# Reading a nanobody interface on a STAS domain

The starting design is a nanobody that sits against the helices and neighbouring loops of a STAS domain-containing protein from Acidobacteriota. Every structure and outcome described here is a computed prediction, with no measurement behind it.

Target sequence: MLKISVVETHGQRRLVLEGKLAGPWTTEVEKAWRDAGSQLQGRKLIVDLSNVTLISADGKETLVRLMEEGAKFSCGDVLTKHVLKQLAQRDGCKP

Starting nanobody: QVQLQESGGGLVQPGGSLRLSCAASGGTSKTGPMSWVRQAPGEGREWVSSIGLLRGTKFYADSVKGRFTIARDNVKNTLYLLMDSLKSDDTAVYYCAKGGFRGYVETFEHWGQGTQVTVSS

Here is the predicted structure of the unmutated complex.
């Protein structure tokens, strides 16, 4: 189960993901990402992974596709940060 | 600090070809796309093409699909735009940009100084 929501804060639009980034939900993440990226009007777009509890192989592939389009990520724990670092072959999270 | 320097612009006849280069230096960000943007006289900036830095995924504006090719040399940290079948409508200053969300010029973070491309008979 993955919950996807959009939150607006000071100059940011955050795509907040909660739960398991896996299986059928990866397609919904990509759709939500593209929708959230439209009409940014100068806002920064952040994908917030703070409450993601599991990232499957297809979940990782989705994150790489988002990175290729310019996604920036926010992380809540060391394990998620490590996953993003491996995928980006460098530091992958923003505060 | 990221520094971007474009080169390769010039005067070319319709139907001709041109290759632009963008040398990138400085900075530590290795994620996010690099992009080409153009601005014709009296007009706003138009996104042309982007390439992702992890897998080299290429993105093109509909106006240049099939005619322009974006490429990157990871060793030289250089971005290229190969422009074929040039038209007078392609006349513009071409900018290299880094960061942001592909296709959305207002999100781009670092910009070069631009190189002039003129297509005329």

Residues are numbered sequentially along each chain, without an antibody scheme. The binder's CDR2 surrounds target E68 with hydrogen bonds, while CDR1 rests on target E69, G70 and R90. CDR3 contacts target E69 and K72, along with the surface around W33.

## Around target E68, E69 and W33

The first trial combines T57E, F59Y and E106T. Binder T57 hydrogen-bonds to target E68 through both backbone and side chain, binder F59 lies against target E69, and binder E106 grazes target Q41 and G42. Would these substitutions disrupt binding? Yes, predicted binding is severely disrupted.

No reliable pose emerges, so the starting design remains the current lead. A glutamate beside target E68 may be repelled, though its effect cannot be separated from the other two.

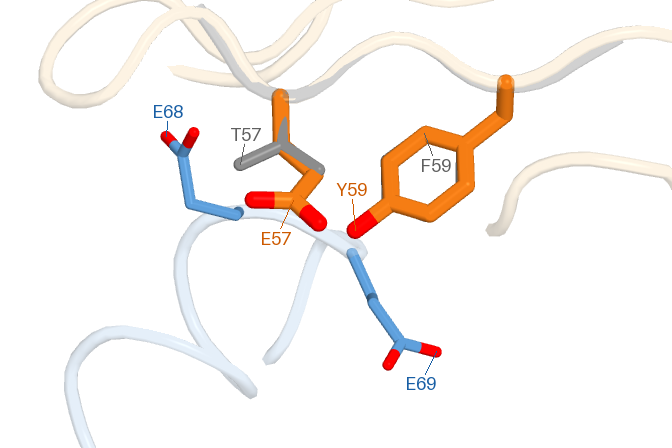
F59Y and T57E are overlaid on the earlier pose near target E68 and E69, with old side chains gray, new ones orange and target residues blue. The close-ups each come from a single predicted structure, whose polar contacts are dashed; the text goes by what most predictions agree on, which may be fewer bonds.

Binder F101, in CDR3, rests against target W33, G37 and E69. True or false: F101L strengthens binding. True, predicted binding improves.

The leucine keeps target W33 and now meets L45 and G70. Its smaller, branched side chain probably fits this largely hydrophobic patch better than a flat ring. F101L joins the current lead.

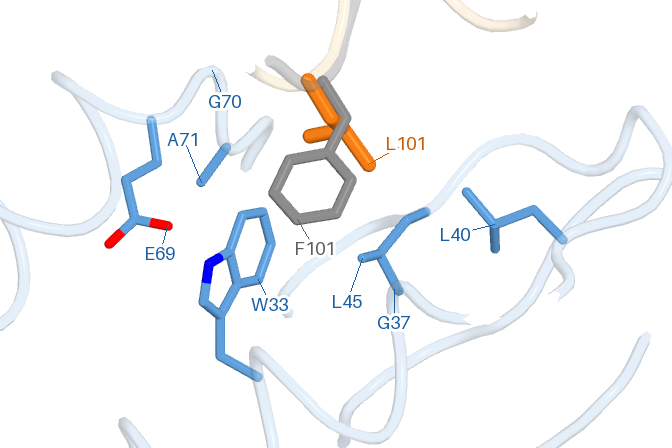
F101L is shown among target W33, G37, L45, E69 and G70.

The next trial makes S29I, L101F and E109Q. Binder S29 brushes target R90, binder L101 fills the patch by target W33, and binder E109 forms a salt bridge with target K72. Does this set render the binder less effective? Yes, it is predicted to be far less effective.

The variant has no dependable pose and is dropped. Restoring the ring undoes the previous gain, and a neutral glutamine cannot form the salt bridge, so both may contribute.

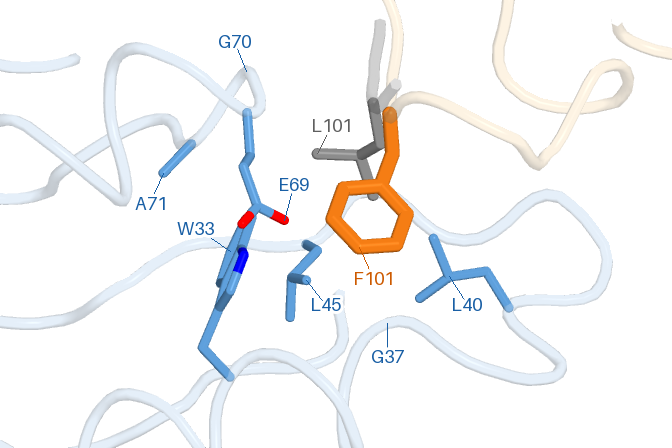
L101F is shown with target W33, L45 and G70.

Binder P33, in CDR1, sits against target E69 and G70. Pick the word for the P33E variant's binding: stronger or weaker? Much weaker, by prediction.

Its placement on the target is uncertain, and the proline stays. Glutamate plausibly brings negative charge too near target E69, and the loop may also miss proline's rigidity.

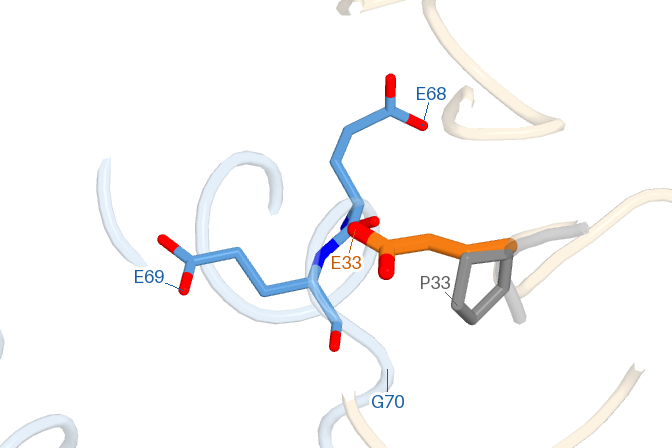
P33E is overlaid on the earlier pose beside target E68, E69 and G70.

## CDR3 and the flanks of the site

G56S, T107Y and E109R come together. The backbone of binder G56 hydrogen-bonds to target E68, binder T107 skims target L40, and binder E109 pairs with target K72. Would this trio disrupt binding? Yes, modelled binding weakens, and the current lead stands.

The tyrosine lies against target L40, G42 and R43 and hydrogen-bonds to the R43 backbone. However, the serine loses the bond to target E68, the arginine finds no steady partner, and binder L101 leaves target L45. These losses seem to outweigh the added contacts.

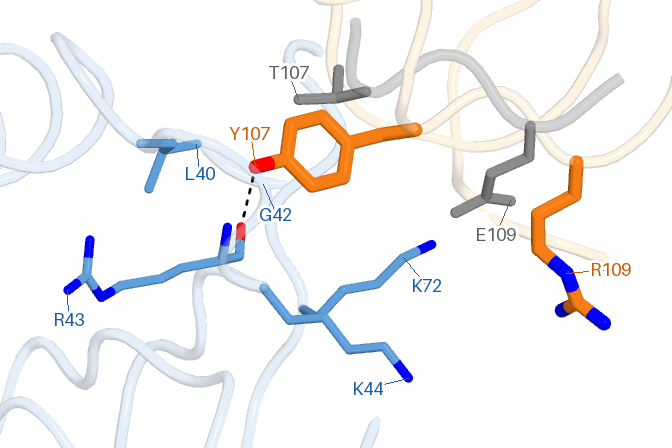
T107Y and E109R are shown near target L40, G42, R43 and K72.

Binder R102 holds target E69 through a salt bridge and a backbone-to-backbone hydrogen bond, while lying near the positive target R34. True or false: R102A strengthens binding. False; predicted binding is essentially unchanged.

Alanine keeps the backbone bond and the packing against target E69. Losing the salt bridge may be offset by relief from repulsion with target R34, although contacts elsewhere shift too. The current lead is retained.

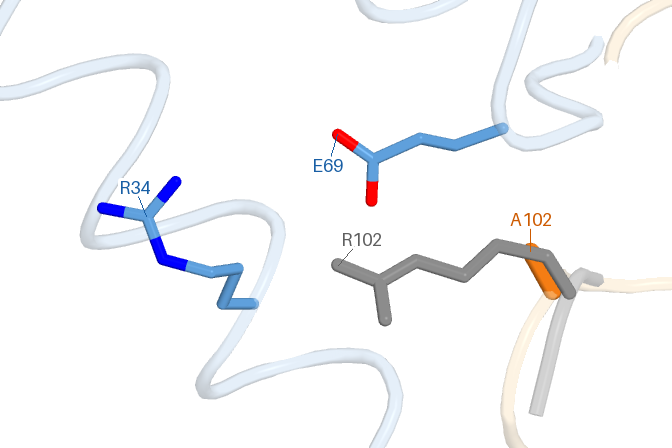
R102A is shown with target R34 and E69.

## Where CDR2 begins

Binder G52 makes only glancing contact with target E68. Does G52L render the binder less effective? Yes, far less effective in the prediction.

No trustworthy pose is found, and the substitution is set aside. A likely reason is that the loop cradling target E68 has little room for a side chain here.

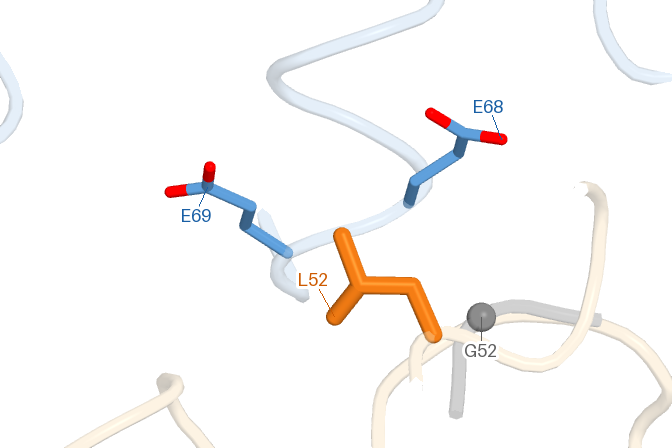
G52L is shown beside target E68 and E69.

G52N puts a polar side chain on that same glycine at the edge of target E68. Which word fits this variant's binding: stronger or weaker? Weaker, and by a wide computed margin.

The pose is again unresolved, and glycine stays. Since polar and hydrophobic replacements both fare badly, its tiny size or backbone freedom is probably what matters.

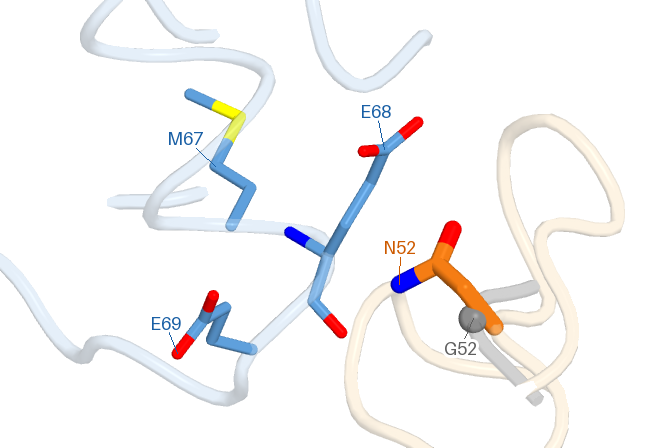
G52N is shown near target M67, E68 and E69.

Another trial joins S29D, G52E and Y104S. Binder S29 and G52 lightly touch target R90 and E68 respectively, and binder Y104 rests on target G37. Would these substitutions disrupt binding? Yes, the predicted loss is large.

The variant cannot be placed with confidence and is discarded. G52E is a natural suspect, adding bulk and negative charge beside target E68, but this trial does not isolate it.

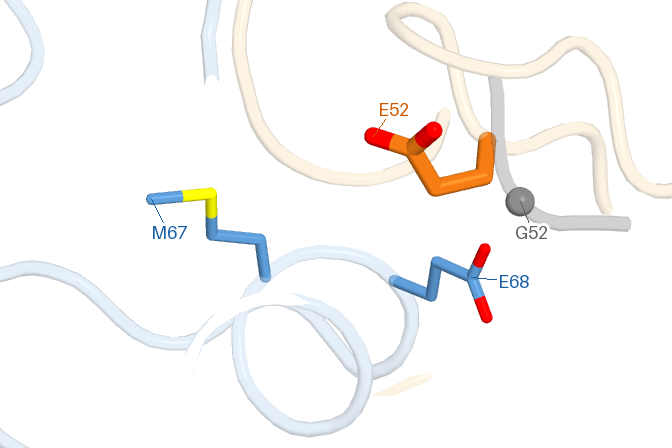
G52E is shown with target M67 and E68.

## CDR1 and its neighbouring loops

Now consider S29R, G32N and G56A. Binder S29 grazes target R90, binder G32 grazes target M67, and the backbone of binder G56 bonds to target E68. True or false: this combination strengthens binding. False; modelled binding stays about level.

The asparagine hydrogen-bonds to target K72, the alanine preserves the backbone bond, and the arginine has no lasting contact. Binder L101 slips from target L45 and G70, so gains and losses may cancel. None of the three is kept.

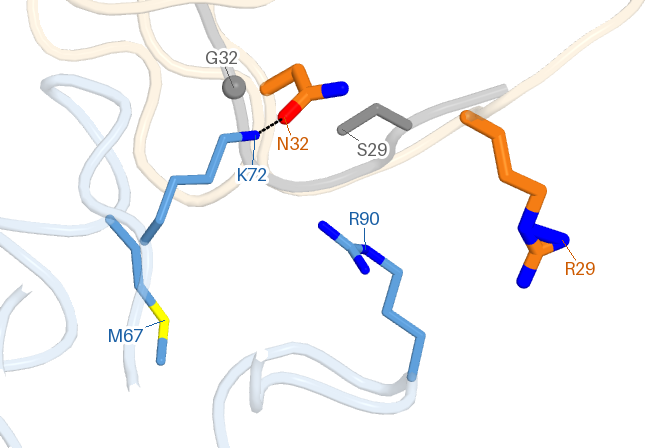
G32N and S29R are shown near target M67, K72 and R90.

In the current lead, binder T31 leans on target A88. Does T31W make the binder less effective? No, it is predicted to be about equally effective.

Tryptophan spreads across target M67, A71, F73, A88 and G92 and hydrogen-bonds to the A71 backbone. The contacts do not explain why this broader footprint brings no gain, and threonine stays.

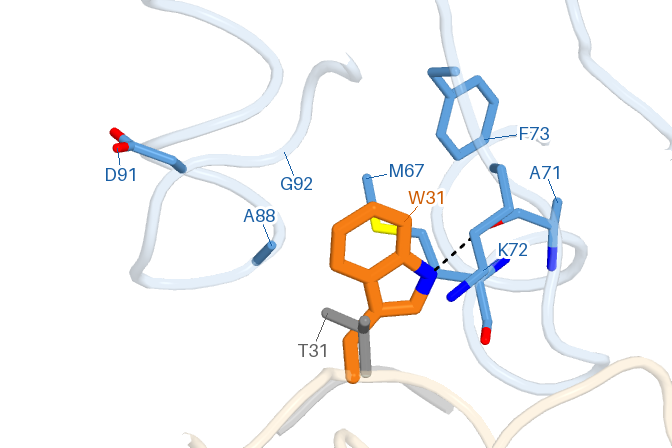
T31W is shown among target M67, A71, F73, A88 and G92.

S29Y, T57R and L101V span all three loops. Binder S29 just reaches target R90, binder T57 grips target E68, and binder L101 meets target W33, L45 and G70. Is the variant's binding stronger or weaker? Weaker, according to the prediction.

The tyrosine has no steady partner, the arginine keeps only the backbone bond to target E68, and the valine retains only target W33. Both the lost threonine hydroxyl and valine's shorter reach could matter. The current lead holds.

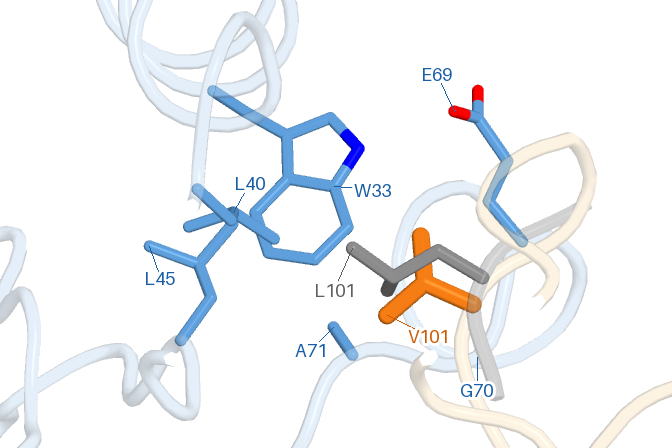
L101V is shown with target W33, L45 and G70.

T31K, L54R and T57A are tried together. Binder T31 touches target A88, binder L54 nestles against target M67 and A88, and binder L54 and T57 both hydrogen-bond to target E68. Would this set disrupt binding? Yes, computed binding falls sharply.

No credible pose results, and the set is rejected. Two new positive charges may be poorly suited to the nonpolar surface at target M67 and A88, and alanine lacks the hydroxyl that bonds to target E68.

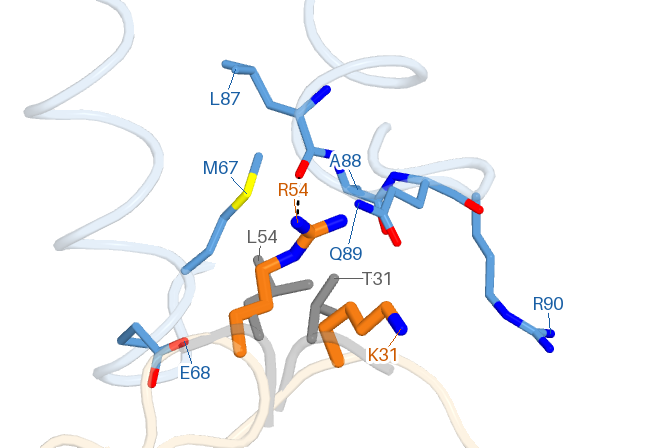
L54R and T31K are shown near target M67, E68, A88 and R90.

## CDR3 along the target's W33 helix

The next substitutions are K30T, R102A and Y104R. Binder K30 brushes target R90, binder R102 pairs with target E69 close to target R34, and binder Y104 lies on target G37. True or false: together they strengthen binding. True, binding is predicted to improve, and all three enter the current lead.

The new arginine hydrogen-bonds to the backbone of target R34 and G37 and rests against G37 and S38. The alanine keeps the backbone bond to target E69, while the threonine still only brushes target R90. Because R102A alone is neutral, the gain probably needs at least one of its companions. Arginine suits exposed backbone carbonyls, but its share is not isolated.

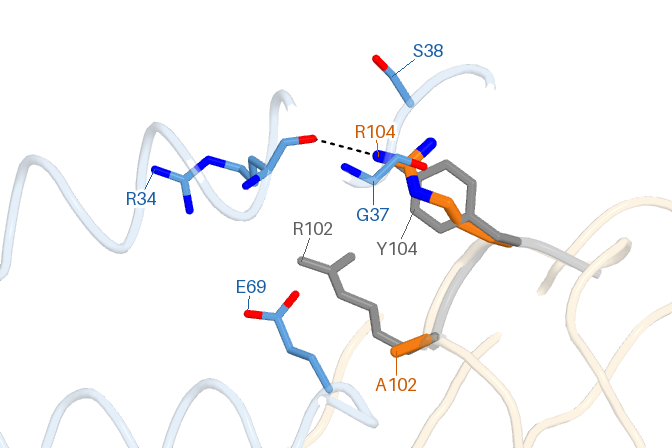
Y104R and R102A are shown with target R34, G37, S38 and E69.

K58T, A102V and R104Q follow. Binder K58 has no stable target contact, binder A102 bonds to the backbone of target E69, and binder R104 to that of target R34 and G37. Do they render the binder less effective? No, it is expected to bind about as well.

Valine preserves alanine's contacts, glutamine keeps the bond to target G37, and threonine has no steady partner. The surviving backbone bonds may be enough. The current lead is unchanged.

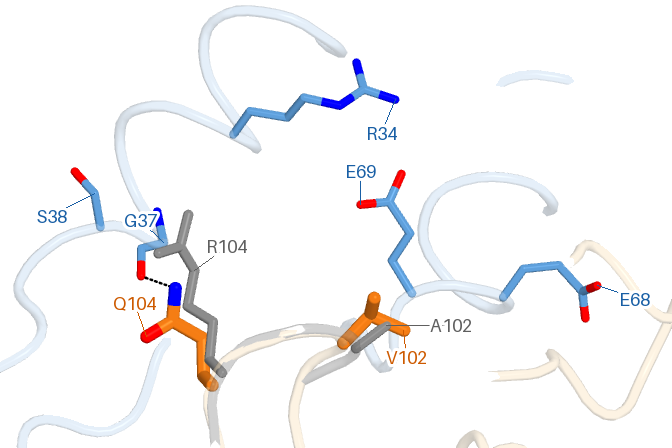
R104Q and A102V are shown near target R34, G37, S38 and E69.

Binder G100 lightly touches target E69 and G70. Pick the word for G100K binding: stronger or weaker? The prediction is far weaker.

No convincing pose forms, so glycine remains. Although lysine might seem a partner for target E69, its bulk probably crowds or reshapes CDR3.

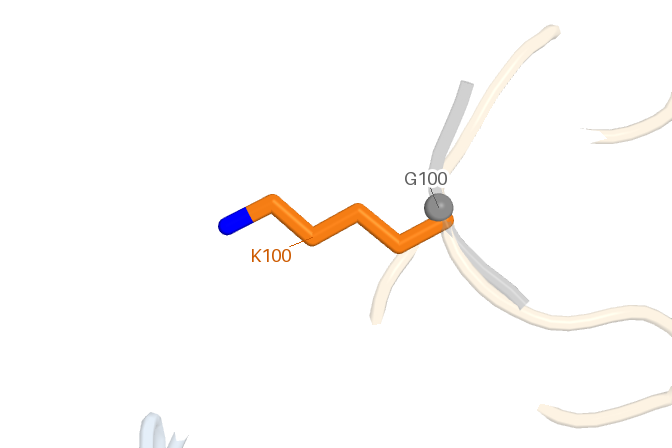
G100K is shown with no target residue near enough to draw.

T30V, L54F and L101F are made together. Binder T30 skims target R90, binder L54 sits on target M67 and A88, and binder L101 meets target W33, L45 and G70. Would they disrupt binding? Yes, predicted binding is much poorer, and none is kept.

Both rings retain the leucines' contacts, with binder F54 adding target R90 and binder F101 adding target L40. The valine has no steady contact, and binder T31 and R104 lose packing on target R90 and S38 respectively. These contacts hardly explain so large a drop, though the rings may fit with strain.

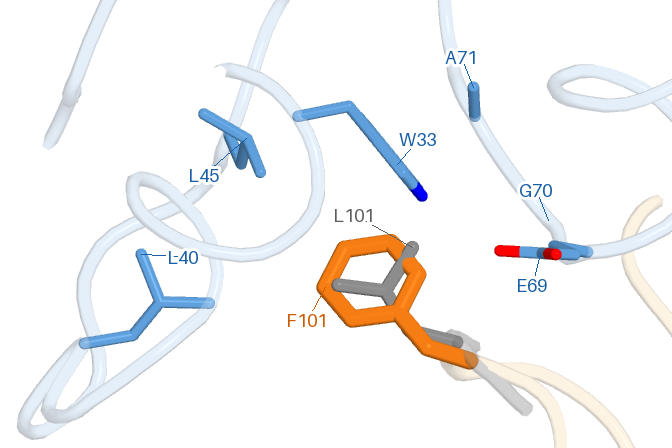
L101F is shown among target W33, L40, L45 and G70.

## The whole interface

The best design carries K30T, F101L, R102A and Y104R. It is predicted to bind far better than the start, with moderate confidence in the modelled interface.

Final nanobody: QVQLQESGGGLVQPGGSLRLSCAASGGTSTTGPMSWVRQAPGEGREWVSSIGLLRGTKFYADSVKGRFTIARDNVKNTLYLLMDSLKSDDTAVYYCAKGGLAGRVETFEHWGQGTQVTVSS

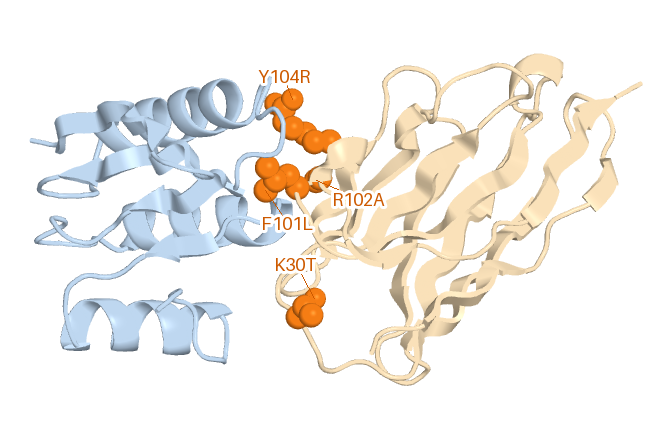
The final complex shows the target in pale blue and the binder in pale orange, with side chains that differ from the start as orange spheres.

The predictions favor a binder whose backbone from L54 to T57 surrounds target E68, supported by the threonine hydroxyl. In that loop, binder L54 covers target M67 and A88, and binder R55 forms a salt bridge with target E61. In CDR3, leucine is preferred over phenylalanine at 101, against target W33 and L45. Binder position 102 holds target E69 through its backbone, so alanine suffices, while 104 accommodates a long hydrogen-bond donor such as arginine or glutamine near target G37.

The predictions also favor keeping binder G52, G100 and P33. They argue against acidic side chains near target E68 and E69 and, from combined substitutions only, against a charge or a ring at binder position 54. Extra bulk that merely adds contacts brings no predicted gain.